# Reading a minibinder interface on bis(5'-nucleosyl)-tetraphosphatase

The surface this binder covers is broad: a hydrophobic patch on a set of strands, helices and loops studded with charged side chains, and a loop bearing a tryptophan among glycines. It belongs to the symmetrical bis(5'-nucleosyl)-tetraphosphatase of Betaproteobacteria. The binder has 92 residues, arranged as a long N-terminal loop and three helices.

Target sequence: MSKIYAVGDIQGCAPSLKSLVKKLPKQSKMIFLGDLVNRGPDSLGTLRHLKQLQEEARIECILGNHDLHLLAVDAGIRKTKGLDTVQPILDAPDRADLIHWLRHRPMALSNGKVLTVHAGVLPQWDLQQAIECAQEVEKALRKKSYKDFLANMYGNTPNKWSNSLKGYERLRVITNALTRIRFCTPTGTMEFESKEGFENGPKGYIPWFKTPKRKTQDSLIYFGHWSTLGLLRHENVIGLDTGCVWGGKLTAMEIPESGKPSKDLKIIQVDGYDHPLRM

Starting binder: FEGFNKYKGGDNSYDDDDDEDEDPDLRKSRGKYKYTKHDQMLDDLEDAFDELMNIIRFAFRRKGGSKKEEKEFNKMKKEMFKAYRKLRKLLS

Structure prediction before any mutation:
Amino acid sequence: MSKIYAVGDIQGCAPSLKSLVKKLPKQSKMIFLGDLVNRGPDSLGTLRHLKQLQEEARIECILGNHDLHLLAVDAGIRKTKGLDTVQPILDAPDRADLIHWLRHRPMALSNGKVLTVHAGVLPQWDLQQAIECAQEVEKALRKKSYKDFLANMYGNTPNKWSNSLKGYERLRVITNALTRIRFCTPTGTMEFESKEGFENGPKGYIPWFKTPKRKTQDSLIYFGHWSTLGLLRHENVIGLDTGCVWGGKLTAMEIPESGKPSKDLKIIQVDGYDHPLRM
Amino acid sequence: FEGFNKYKGGDNSYDDDDDEDEDPDLRKSRGKYKYTKHDQMLDDLEDAFDELMNIIRFAFRRKGGSKKEEKEFNKMKKEMFKAYRKLRKLLS
């Protein structure tokens, strides 16, 4: 019986990805938690390998904020930034195929018990609403006019969810929660400027997963994005961004069929990228 | 995939959906939020600061240090974040 593993941020670390796949049991399936590209030594090789594995039905990938950035650069909405490492994708003969494949990845995945997401969810969302919100963004990315979404997804406001949100403001709040959140107020007003760990957030802000009466509090949630947390096990949430691109580890953790957290879940790690300083 | 996502949403479908009638809410909101060149510069600044702080953290981990040096390093990181937040507010 094959096991399913959630896998943290790769960020273009193709050697780490390949090592991890070799170390996992051959029948294993994987869900990659986003930020597949950017910063690492081989975003092109990473994306090609993931696409092949996904087409072989061995994996699924969800989208992180670096992946959306690549889509925006491809669309001409943004230019590459100083530490971006995605240019080889843009220069590749298979660019169009890779971008099309990436644009059609989910923003979140659930089996009804477990949620996999890049960054997090807002306290007002139950599991079904989180998935429906993710699908609104997925639909926008799949339309011929997807470049309009990419042109409107940037920005830090609105920073609070309301069921009455409409249009691109609604999609931006959803995208920011799913791909960028770390801290929010107890009622879910997002904050985007702090990258600090658990206990060092701005005054009045807490980790999104600690919001009181969060409607997903009984769901098992795997997320990445927040490298300063490292490997986190906190109640029903599991953080798997162990800083692969920063010289930490690439981490896979078993997703239990029961949908309940356990100390006995298998963890498999490989070495991350020995990142040289880039100036 | 393995019981996750019971719809075809997020599968290998390569059909882009037609832009039939544009969603009225999307059309109406297109002009309400203006992402200016100044906003783009602030986002780029935030990304650059995050990268700087990651480089500094990684450099210290590679170098290593005493418990006293580690404590001072963490103190200085906190001061840098505080200064950055003040600058960001002034630039907003």
């Amino acid at each position: 019986m094959s096991k399913i593993y959630a896998v943290g941020d790769i960020q273009g670390c193709a050697p780490s990805l390949k090592s991890l796949v070799k170390k996992l049991p051959k029948q294993s399936k994987m869900i990659f938690l986003g930020d597949l590209v950017n910063r690492g030594p081989d975003s092109l090789g990473t994306l090609r390998h993931l696409k092949q594995l996904q087409e072989e039905a061995r994996i699924e990938c969800i989208l992180g904020n670096h992946d959306l950035h690549l889509l925006a650069v491809d669309a001409g909405i943004r230019k590459t930034k100083g530490l971006d490492t995605v240019q080889p994708i843009l220069d590749a003969p298979d660019r169009a195929d890779l971008i099309h494949w990436l644009r059609h990845r989910p923003m979140a995945l659930s089996n009804g018990k477990v949620l996999t997401v890049h960054a997090g969810v807002l306290p007002q969302w139950d599991l079904q609403q989180a998935i429906e919100c993710a699908q609104e963004v997925e639909k926008a990315l799949r339309k011929k006019s997807y470049k309009d979404f990419l042109a409107n997804m940037y920005g830090n406001t609105p920073n609070k969810w309301s069921n009455s949100l409409k249009g691109y403001e609604r999609l931006r709040v959803i995208t920011n929660a799913l791909t960028r959140i770390r801290f929010c107020t107890p009622t879910g007003t997002m904050e985007f400027e702090s990258k600090e760990g658990f206990e060092n957030g701005p005054k009045g802000y807490i980790p999104w997963f600690k919001t009181p009466k969060r409607k997903t509090q009984d769901s098992l949630i795997y997320f990445g994005h927040w490298s300063t947390l490292g490997l986190l096990r906190h109640e029903n949430v599991i953080g798997l961004d162990t800083g692969c691109v920063w010289g930490g580890k690439l981490t896979a953790m078993e997703i239990p069929e029961s949908g309940k957290p356990s100390k006995d879940l298998k963890i498999i790690q490989v070495d991350g990228y020995d990142h040289p300083l880039r100036m | 995939f393995e019981g996750f996502n019971k719809y075809k949403g997020g599968d290998n479908s390569y059909d882009d959906d037609d832009d039939e009638d544009e969603d009225p809410d999307l059309r109406k909101s297109r002009g309400k939020y203006k992402y200016t060149k100044h906003d783009q510069m602030l986002d780029d600044l935030e990304d650059a600061f995050d990268e700087l702080m990651n480089i500094i953290r990684f450099a210290f981990r590679r170098k290593g240090g005493s418990k006293k040096e580690e404590k001072e390093f963490n103190k200085m990181k906190k001061e840098m974040f505080k200064a950055y937040r003040k600058l960001r507010k002034l630039l907003s």

Every structure and outcome here is a model's prediction, plausible but unconfirmed by measurement. Each mutant is made from, and compared with, the incumbent, meaning the best design so far. Edited residues always belong to the binder.

## Mutant 1

Q: Suppose someone swaps in Tyr14→Leu, Leu26→His and Phe58→Asn. Tyr14 grazes target His104, Leu26 rests on target Gly167, Tyr168 and Leu171, and Phe58 lies against target Trp246 and Gly247. Is that a predicted upgrade for binding?

A: No, a large downgrade. The mutant cannot be placed on the target with confidence. Making two hydrophobic contact residues polar is a plausible cause, though the edits cannot be separated.

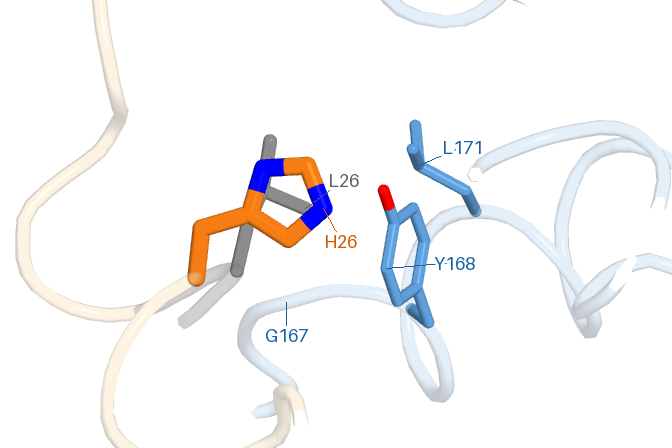
Leu26→His beside target Gly167, Tyr168 and Leu171, with the old side chain gray, the new one orange and target residues blue. Throughout, dashed lines are the polar contacts of just the one model drawn; a bond that most other predictions lack is treated as absent in the text.

## Mutant 2

Q: Claim: Phe4→Trp, Asp17→Tyr and Glu46→Ser make a better predicted binder. Phe4 sits in the hydrophobic patch around target Ile31, Leu109, Val114 and Ile255. Asp17 brushes target Arg142 and Lys144, while Glu46 meets target Glu193 and forms a salt bridge with target Lys195. Agree or disagree?

A: Agree, it is predicted to bind better and becomes the incumbent. Trp4 additionally reaches target Ile4 and Thr116. Tyr17 lies along target Lys139 and Arg142, with a backbone hydrogen bond to the latter. Fuller packing may outweigh the salt bridges lost at binder positions 2 and 46.

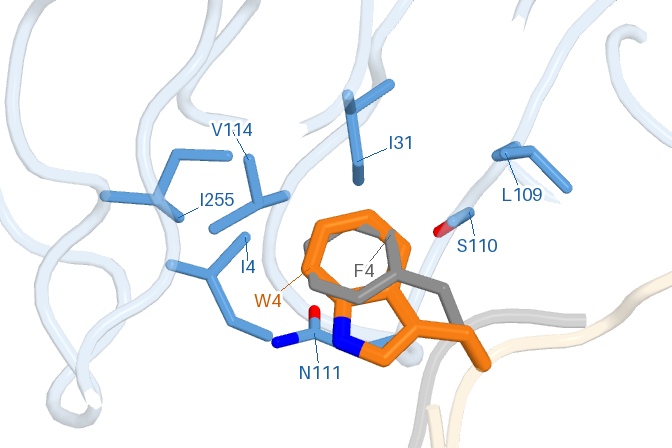
Phe4→Trp among target Ile4, Ile31, Leu109, Val114 and Ile255.

## Mutant 3

Q: What is the net predicted effect of Phe1→Glu, Arg57→Ala and Phe81→Arg? Phe1 covers target Ile4, Lys29 to Ile31 and Arg58 to Glu60. Arg57 just reaches target Thr228, and Phe81 leans on target Glu196.

A: A net loss in predicted binding. Glu1 and Ala57 hold no lasting contact, although Arg81 forms a salt bridge with target Glu196. The likeliest cost is removing a ring from the hydrophobic patch, where a carboxylate is poorly suited.

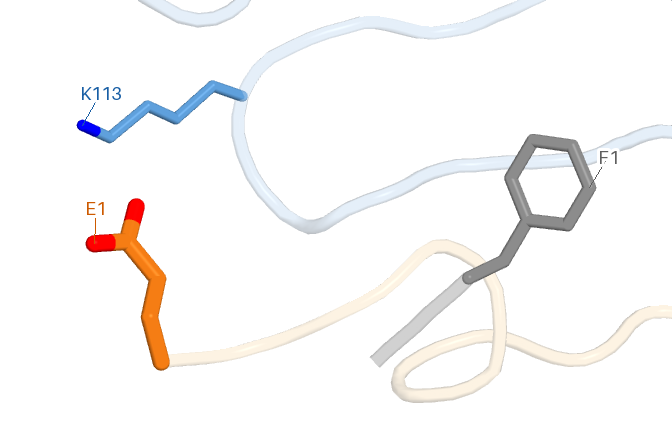
Phe1→Glu near target Lys113, with the old binder overlaid on the new pose.

## Mutant 4

Q: The edits are Phe1→Leu, Lys6→Arg and Tyr17→Glu. Phe1 covers the strand patch, Lys6 has no steady partner, and Tyr17 lies along target Lys139 and Arg142. Is this mutant predicted to bind worse?

A: No, it is about equivalent, and the incumbent stays. Leu1 retains target Ile4, Lys29 and Ile31, while Arg6 skims target Glu60 and Leu109. Glu17 makes backbone hydrogen bonds with target Arg142 and Lys144. A smaller hydrophobic group may suffice at position 1, and backbone bonding at 17 survives a very different side chain.

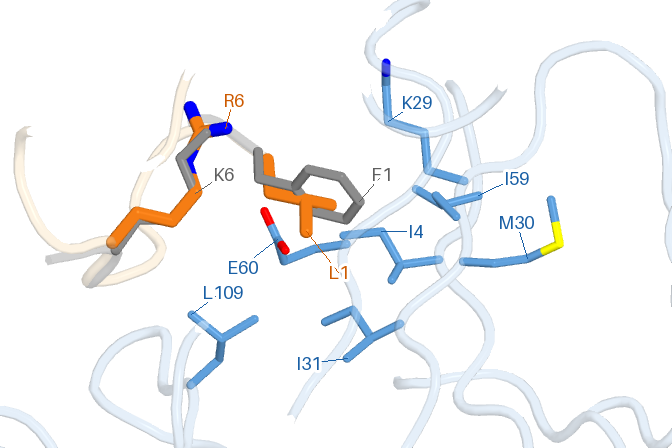
Phe1→Leu and Lys6→Arg with target Ile4, Lys29, Ile31, Glu60 and Leu109.

## Mutant 5

Q: Leu26 rests on target Gly167 and Tyr168, and Tyr33 on target Gly155, Thr157 and Arg172. Leu26→Ser with Tyr33→Trp: good idea or bad idea for modelled binding?

A: Bad idea; predicted binding drops sharply. Ser26 hardly reaches target Gly167, and binder Arg30 loses its salt bridge to target Asp148. Trp33 still finds target Asn152, Gly155 and Arg172 and hydrogen-bonds to the target's Tyr154 backbone. Suspicion therefore falls on losing the leucine, which may seat the first helix.

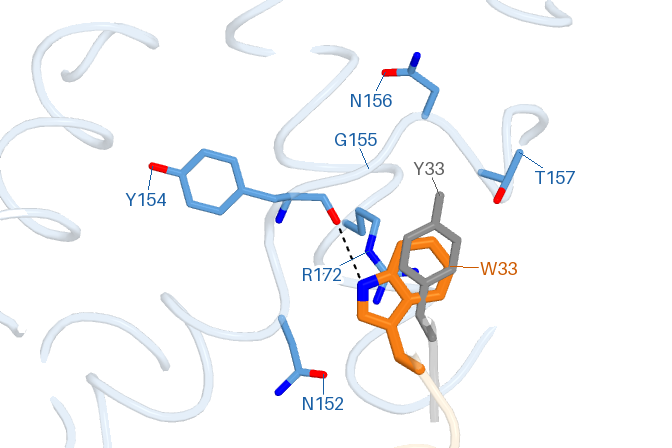
Tyr33→Trp beside target Asn152, Tyr154, Gly155 and Arg172.

## Mutant 6

Q: Is the target predicted to be bound less tightly after Asp15→Lys and Tyr17→Ile? Asp15 lightly touches target His100, His104 and Arg142, and Tyr17 lies along target Lys139 and Arg142.

A: No, modelled binding is tighter, and both edits carry forward. Ile17 keeps the tyrosine's partners and backbone hydrogen bond, while Lys15 only grazes target His104. These contacts do not explain the gain.

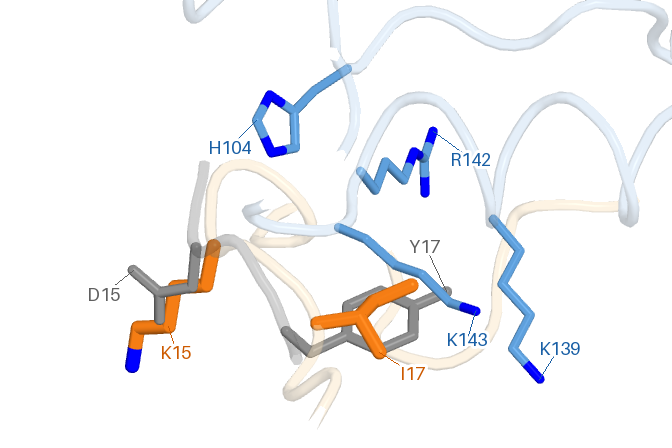
Tyr17→Ile and Asp15→Lys with target His104, Lys139, Arg142 and Lys143.

## Mutant 7

Q: Suppose someone swaps in Asn54→Met, Phe58→Leu and Lys78→Glu. Asn54 hydrogen-bonds to target Ser227 and touches target Trp246. Phe58 lies on target Gly243, Trp246 and Gly248, and Lys78 brushes target Asn200. Is that an upgrade?

A: No, a predicted downgrade. Met54 keeps the tryptophan contact but loses the hydrogen bond. Leu58 also stays on the tryptophan, but trades the glycines for target His275, Leu277 and Arg278. Glu78 remains marginal. The lost bond may matter, and a branched side chain probably fits the glycine surface less well than a flat ring.

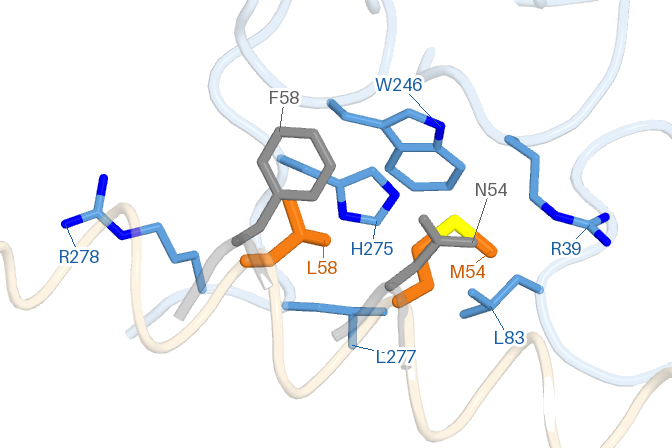
Phe58→Leu and Asn54→Met near target Trp246, His275, Leu277 and Arg278, with the old binder overlaid on the new pose.

## Mutant 8

Q: Claim: Arg57→Thr with Phe81→Gly improves on the incumbent. Arg57 hydrogen-bonds to the backbone of target Ser227 and contacts target Thr228, while Phe81 leans on target Glu196. Agree or disagree?

A: Agree, computed binding is better, making this the incumbent. Thr57 keeps target Thr228, and Gly81 makes little contact. Elsewhere, binder Ser46 hydrogen-bonds to target Glu193, binder Phe49 meets target Lys195, and binder Asp50 pairs with target Arg182. Trimming two bulky side chains may let the helices settle against this charged region.

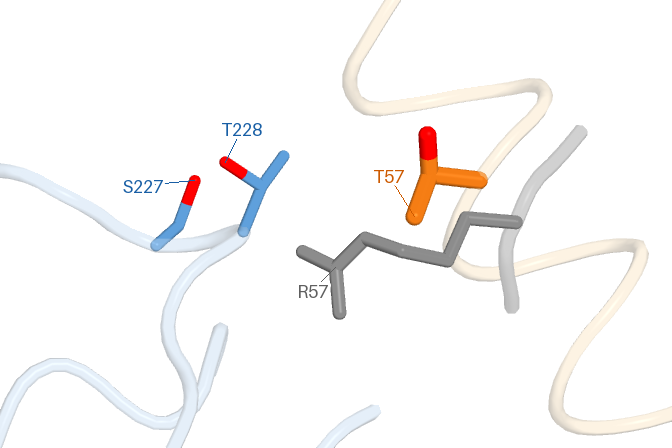
Arg57→Thr beside target Ser227 and Thr228.

## Mutant 9

Q: What is the net effect of Tyr33→Leu and Asp44→Gly? Tyr33 contacts target Tyr154 and Arg172, hydrogen-bonding to the former's backbone. Asp44 forms a salt bridge with target Lys81.

A: Essentially none on predicted binding, so neither edit is kept. Leu33 settles against target Tyr168, Glu169 and Arg172, and Gly44 loses the bridge. Either the old polar contacts contribute little or the new packing offsets them.

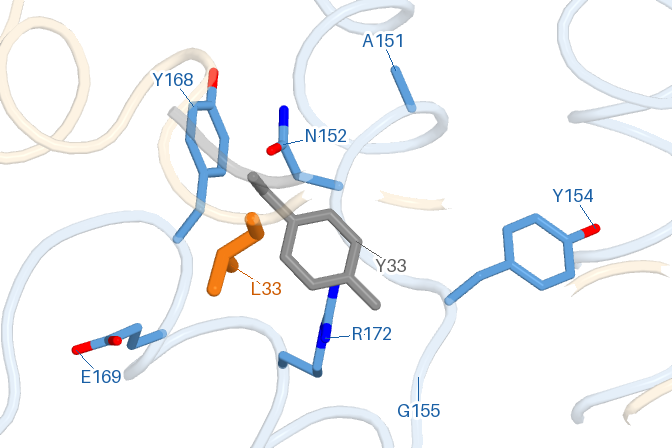
Tyr33→Leu among target Tyr154, Tyr168, Glu169 and Arg172.

## Mutant 10

Q: Is the mutant with Asp11→Arg and Asn12→Tyr expected to be worse at binding than the incumbent? Asp11 has no steady partner, and Asn12 just reaches target Gln54.

A: No, it is predicted to be about equivalent, and the incumbent stands. Neither new residue holds on to the target, which probably explains why even a charge reversal matters so little.

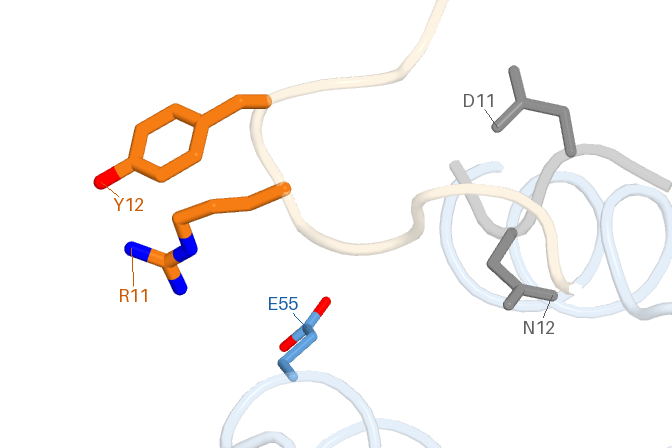
Asn12→Tyr and Asp11→Arg near target Glu55, with the old binder overlaid on the new pose.

## Mutant 11

Q: Gly10→Tyr, Arg30→Asn and Ser46→Arg: good idea or bad idea? Gly10 has no lasting contact. Arg30 pairs with target Asp148 and rests on target Tyr168, and Ser46 hydrogen-bonds to target Glu193 and Lys195.

A: Bad idea; modelled binding drops. Tyr10 reaches target Arg142, and Asn30 exchanges its salt bridge for hydrogen bonds to target Asn152 and Arg172. Arg46 brings positive charge close to target Arg180 and Lys195. That repulsion and the lost bridge plausibly outweigh the additions.

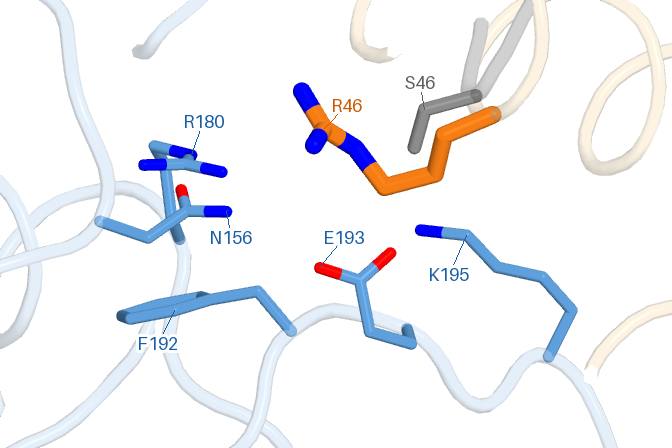
Ser46→Arg near target Arg180, Glu193 and Lys195.

## Mutant 12

Q: Is the target predicted to be bound less tightly after Asn12→Tyr and Phe58→Asn? Asn12 grazes target Gln54, while Phe58 nestles among target Ser227, Thr242, Gly243, Trp246 and Gly248.

A: Yes, predicted binding is weaker. Tyr12 finds target Pro106 and Leu109, but Asn58 retains only target Trp246. Since Asn12→Tyr is tolerated in mutant 10, the missing ring is the likelier cause: a small amide cannot cover the same surface.

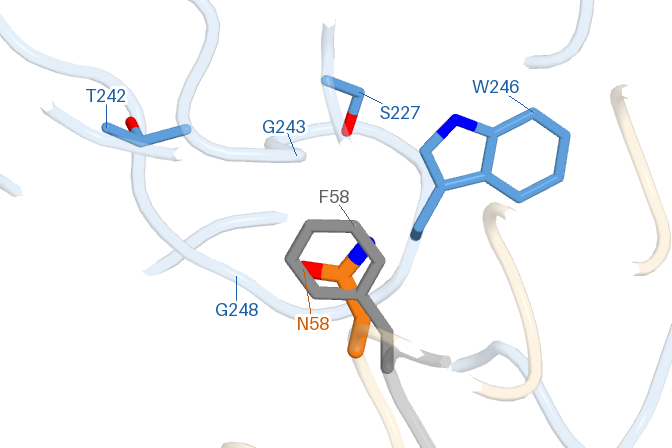
Phe58→Asn among target Ser227, Thr242, Gly243, Trp246 and Gly248.

## Mutant 13

Q: Suppose someone swaps in Trp4→Ile, Asp19→Glu and Phe58→Ser. Trp4 fills the hydrophobic patch, Asp19 touches target Lys144, and Phe58 occupies the site beside target Trp246. Is that an upgrade?

A: No, a computed downgrade, and the pose shifts. Ile4 touches only target Lys29, and binder Phe1 loses contacts too. Glu19 pairs with target Lys143, while Ser58 holds only target Trp246, hydrogen-bonding to its backbone. Shrinking two aromatic anchors probably costs more than these polar contacts return.

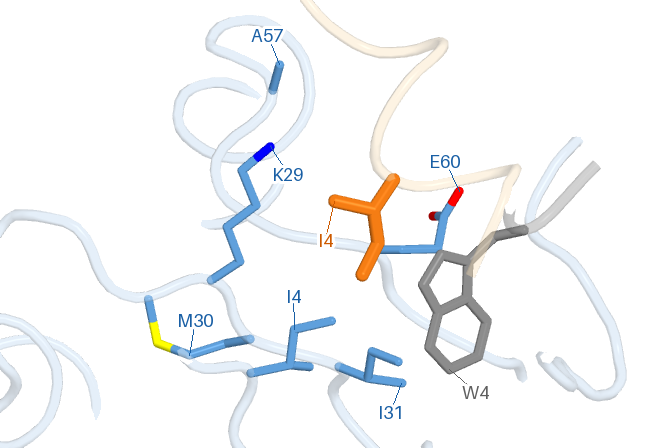
Trp4→Ile near target Ile4, Lys29, Met30 and Ile31, with the old binder overlaid on the new pose.

## Mutant 14

Q: Claim: Trp4→Gln with Ser46→Arg gives a better predicted binder. Trp4 sits among target Ile4, Ile31, Leu109, Val114 and their neighbours, and Ser46 bonds to target Glu193 and Lys195. Agree or disagree?

A: Disagree; it is expected to bind worse. Gln4 makes no stable contact, and Arg46 again approaches target Arg180. Both the vacated hydrophobic patch and charge repulsion may contribute.

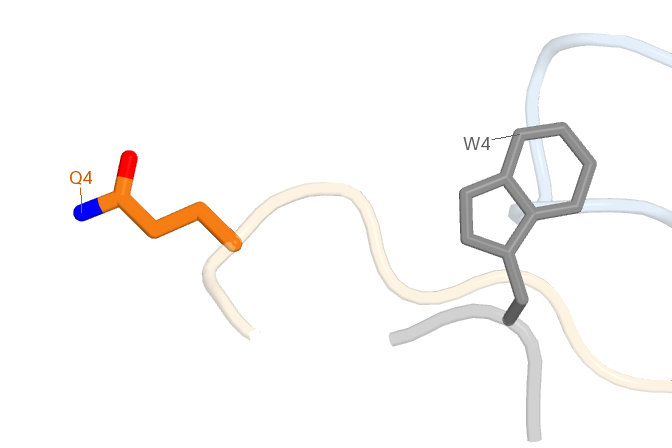
Trp4→Gln, with the old binder overlaid on the new pose and no target residue near enough to draw.

## Mutant 15

Q: What is the net effect of Tyr33→Met and Phe58→Tyr? Tyr33 contacts target Tyr154 and Arg172, and Phe58 lies among target Ser227, Thr242, Gly243, Trp246 and Gly248.

A: No appreciable change in predicted binding, so the incumbent stays. Met33 rests on target Tyr168, Glu169 and Arg172. Tyr58 preserves the ring's packing and adds hydrogen bonds to the backbone of target Ser227, Thr242 and Gly243. Those bonds may merely repay the cost of taking a hydroxyl out of water.

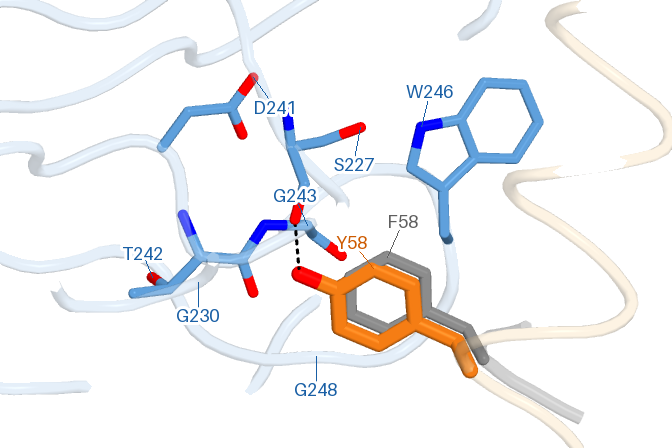
Phe58→Tyr among target Ser227, Thr242, Gly243, Trp246 and Gly248.

## What this target wants

The best design is mutant 8, predicted to bind far better than the start and modelled with a confident interface. It carries Phe4→Trp, Asp15→Lys, Asp17→Ile, Glu46→Ser, Arg57→Thr and Phe81→Gly.

Final binder: FEGWNKYKGGDNSYKDIDDEDEDPDLRKSRGKYKYTKHDQMLDDLSDAFDELMNIITFAFRRKGGSKKEEKEFNKMKKEMGKAYRKLRKLLS

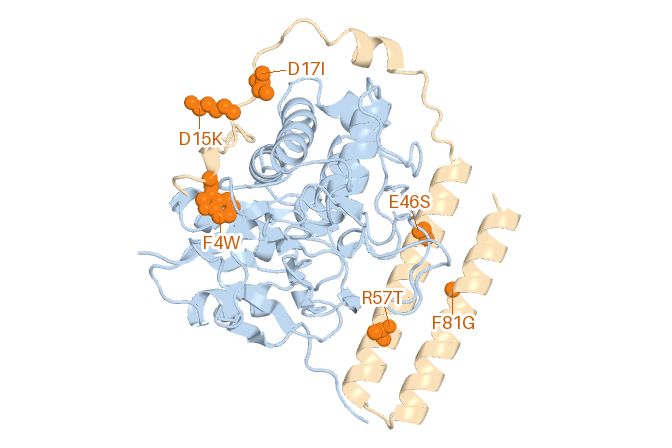
The final complex, with the target pale blue, the binder pale orange and side chains that differ from the start as orange spheres.

Because every mutant combines edits, preferences at single positions are inferences. The predictions favor hydrophobic anchors in three places. The strand patch around target Ile31 suits tryptophan at binder position 4, with phenylalanine or leucine at 1. The surface at target Tyr168 suits leucine at binder position 26. The glycine-lined site beside target Trp246 suits a flat ring, phenylalanine or tyrosine, at binder position 58.

Between these anchors, the favored binder has a backbone hydrogen bond from position 17 to target Arg142, Arg30 paired with target Asp148, and Asn54 bonded to target Ser227. It has a small polar side chain at 46 and small residues at 57 and 81. Binder positions 11, 12, 33 and 44 appear more forgiving.

The predictions argue against small or polar replacements at the anchors, and against arginine at binder position 46, where it faces target Arg180 and Lys195. An added salt bridge elsewhere does not rescue predicted binding in the mutants that give up an anchor.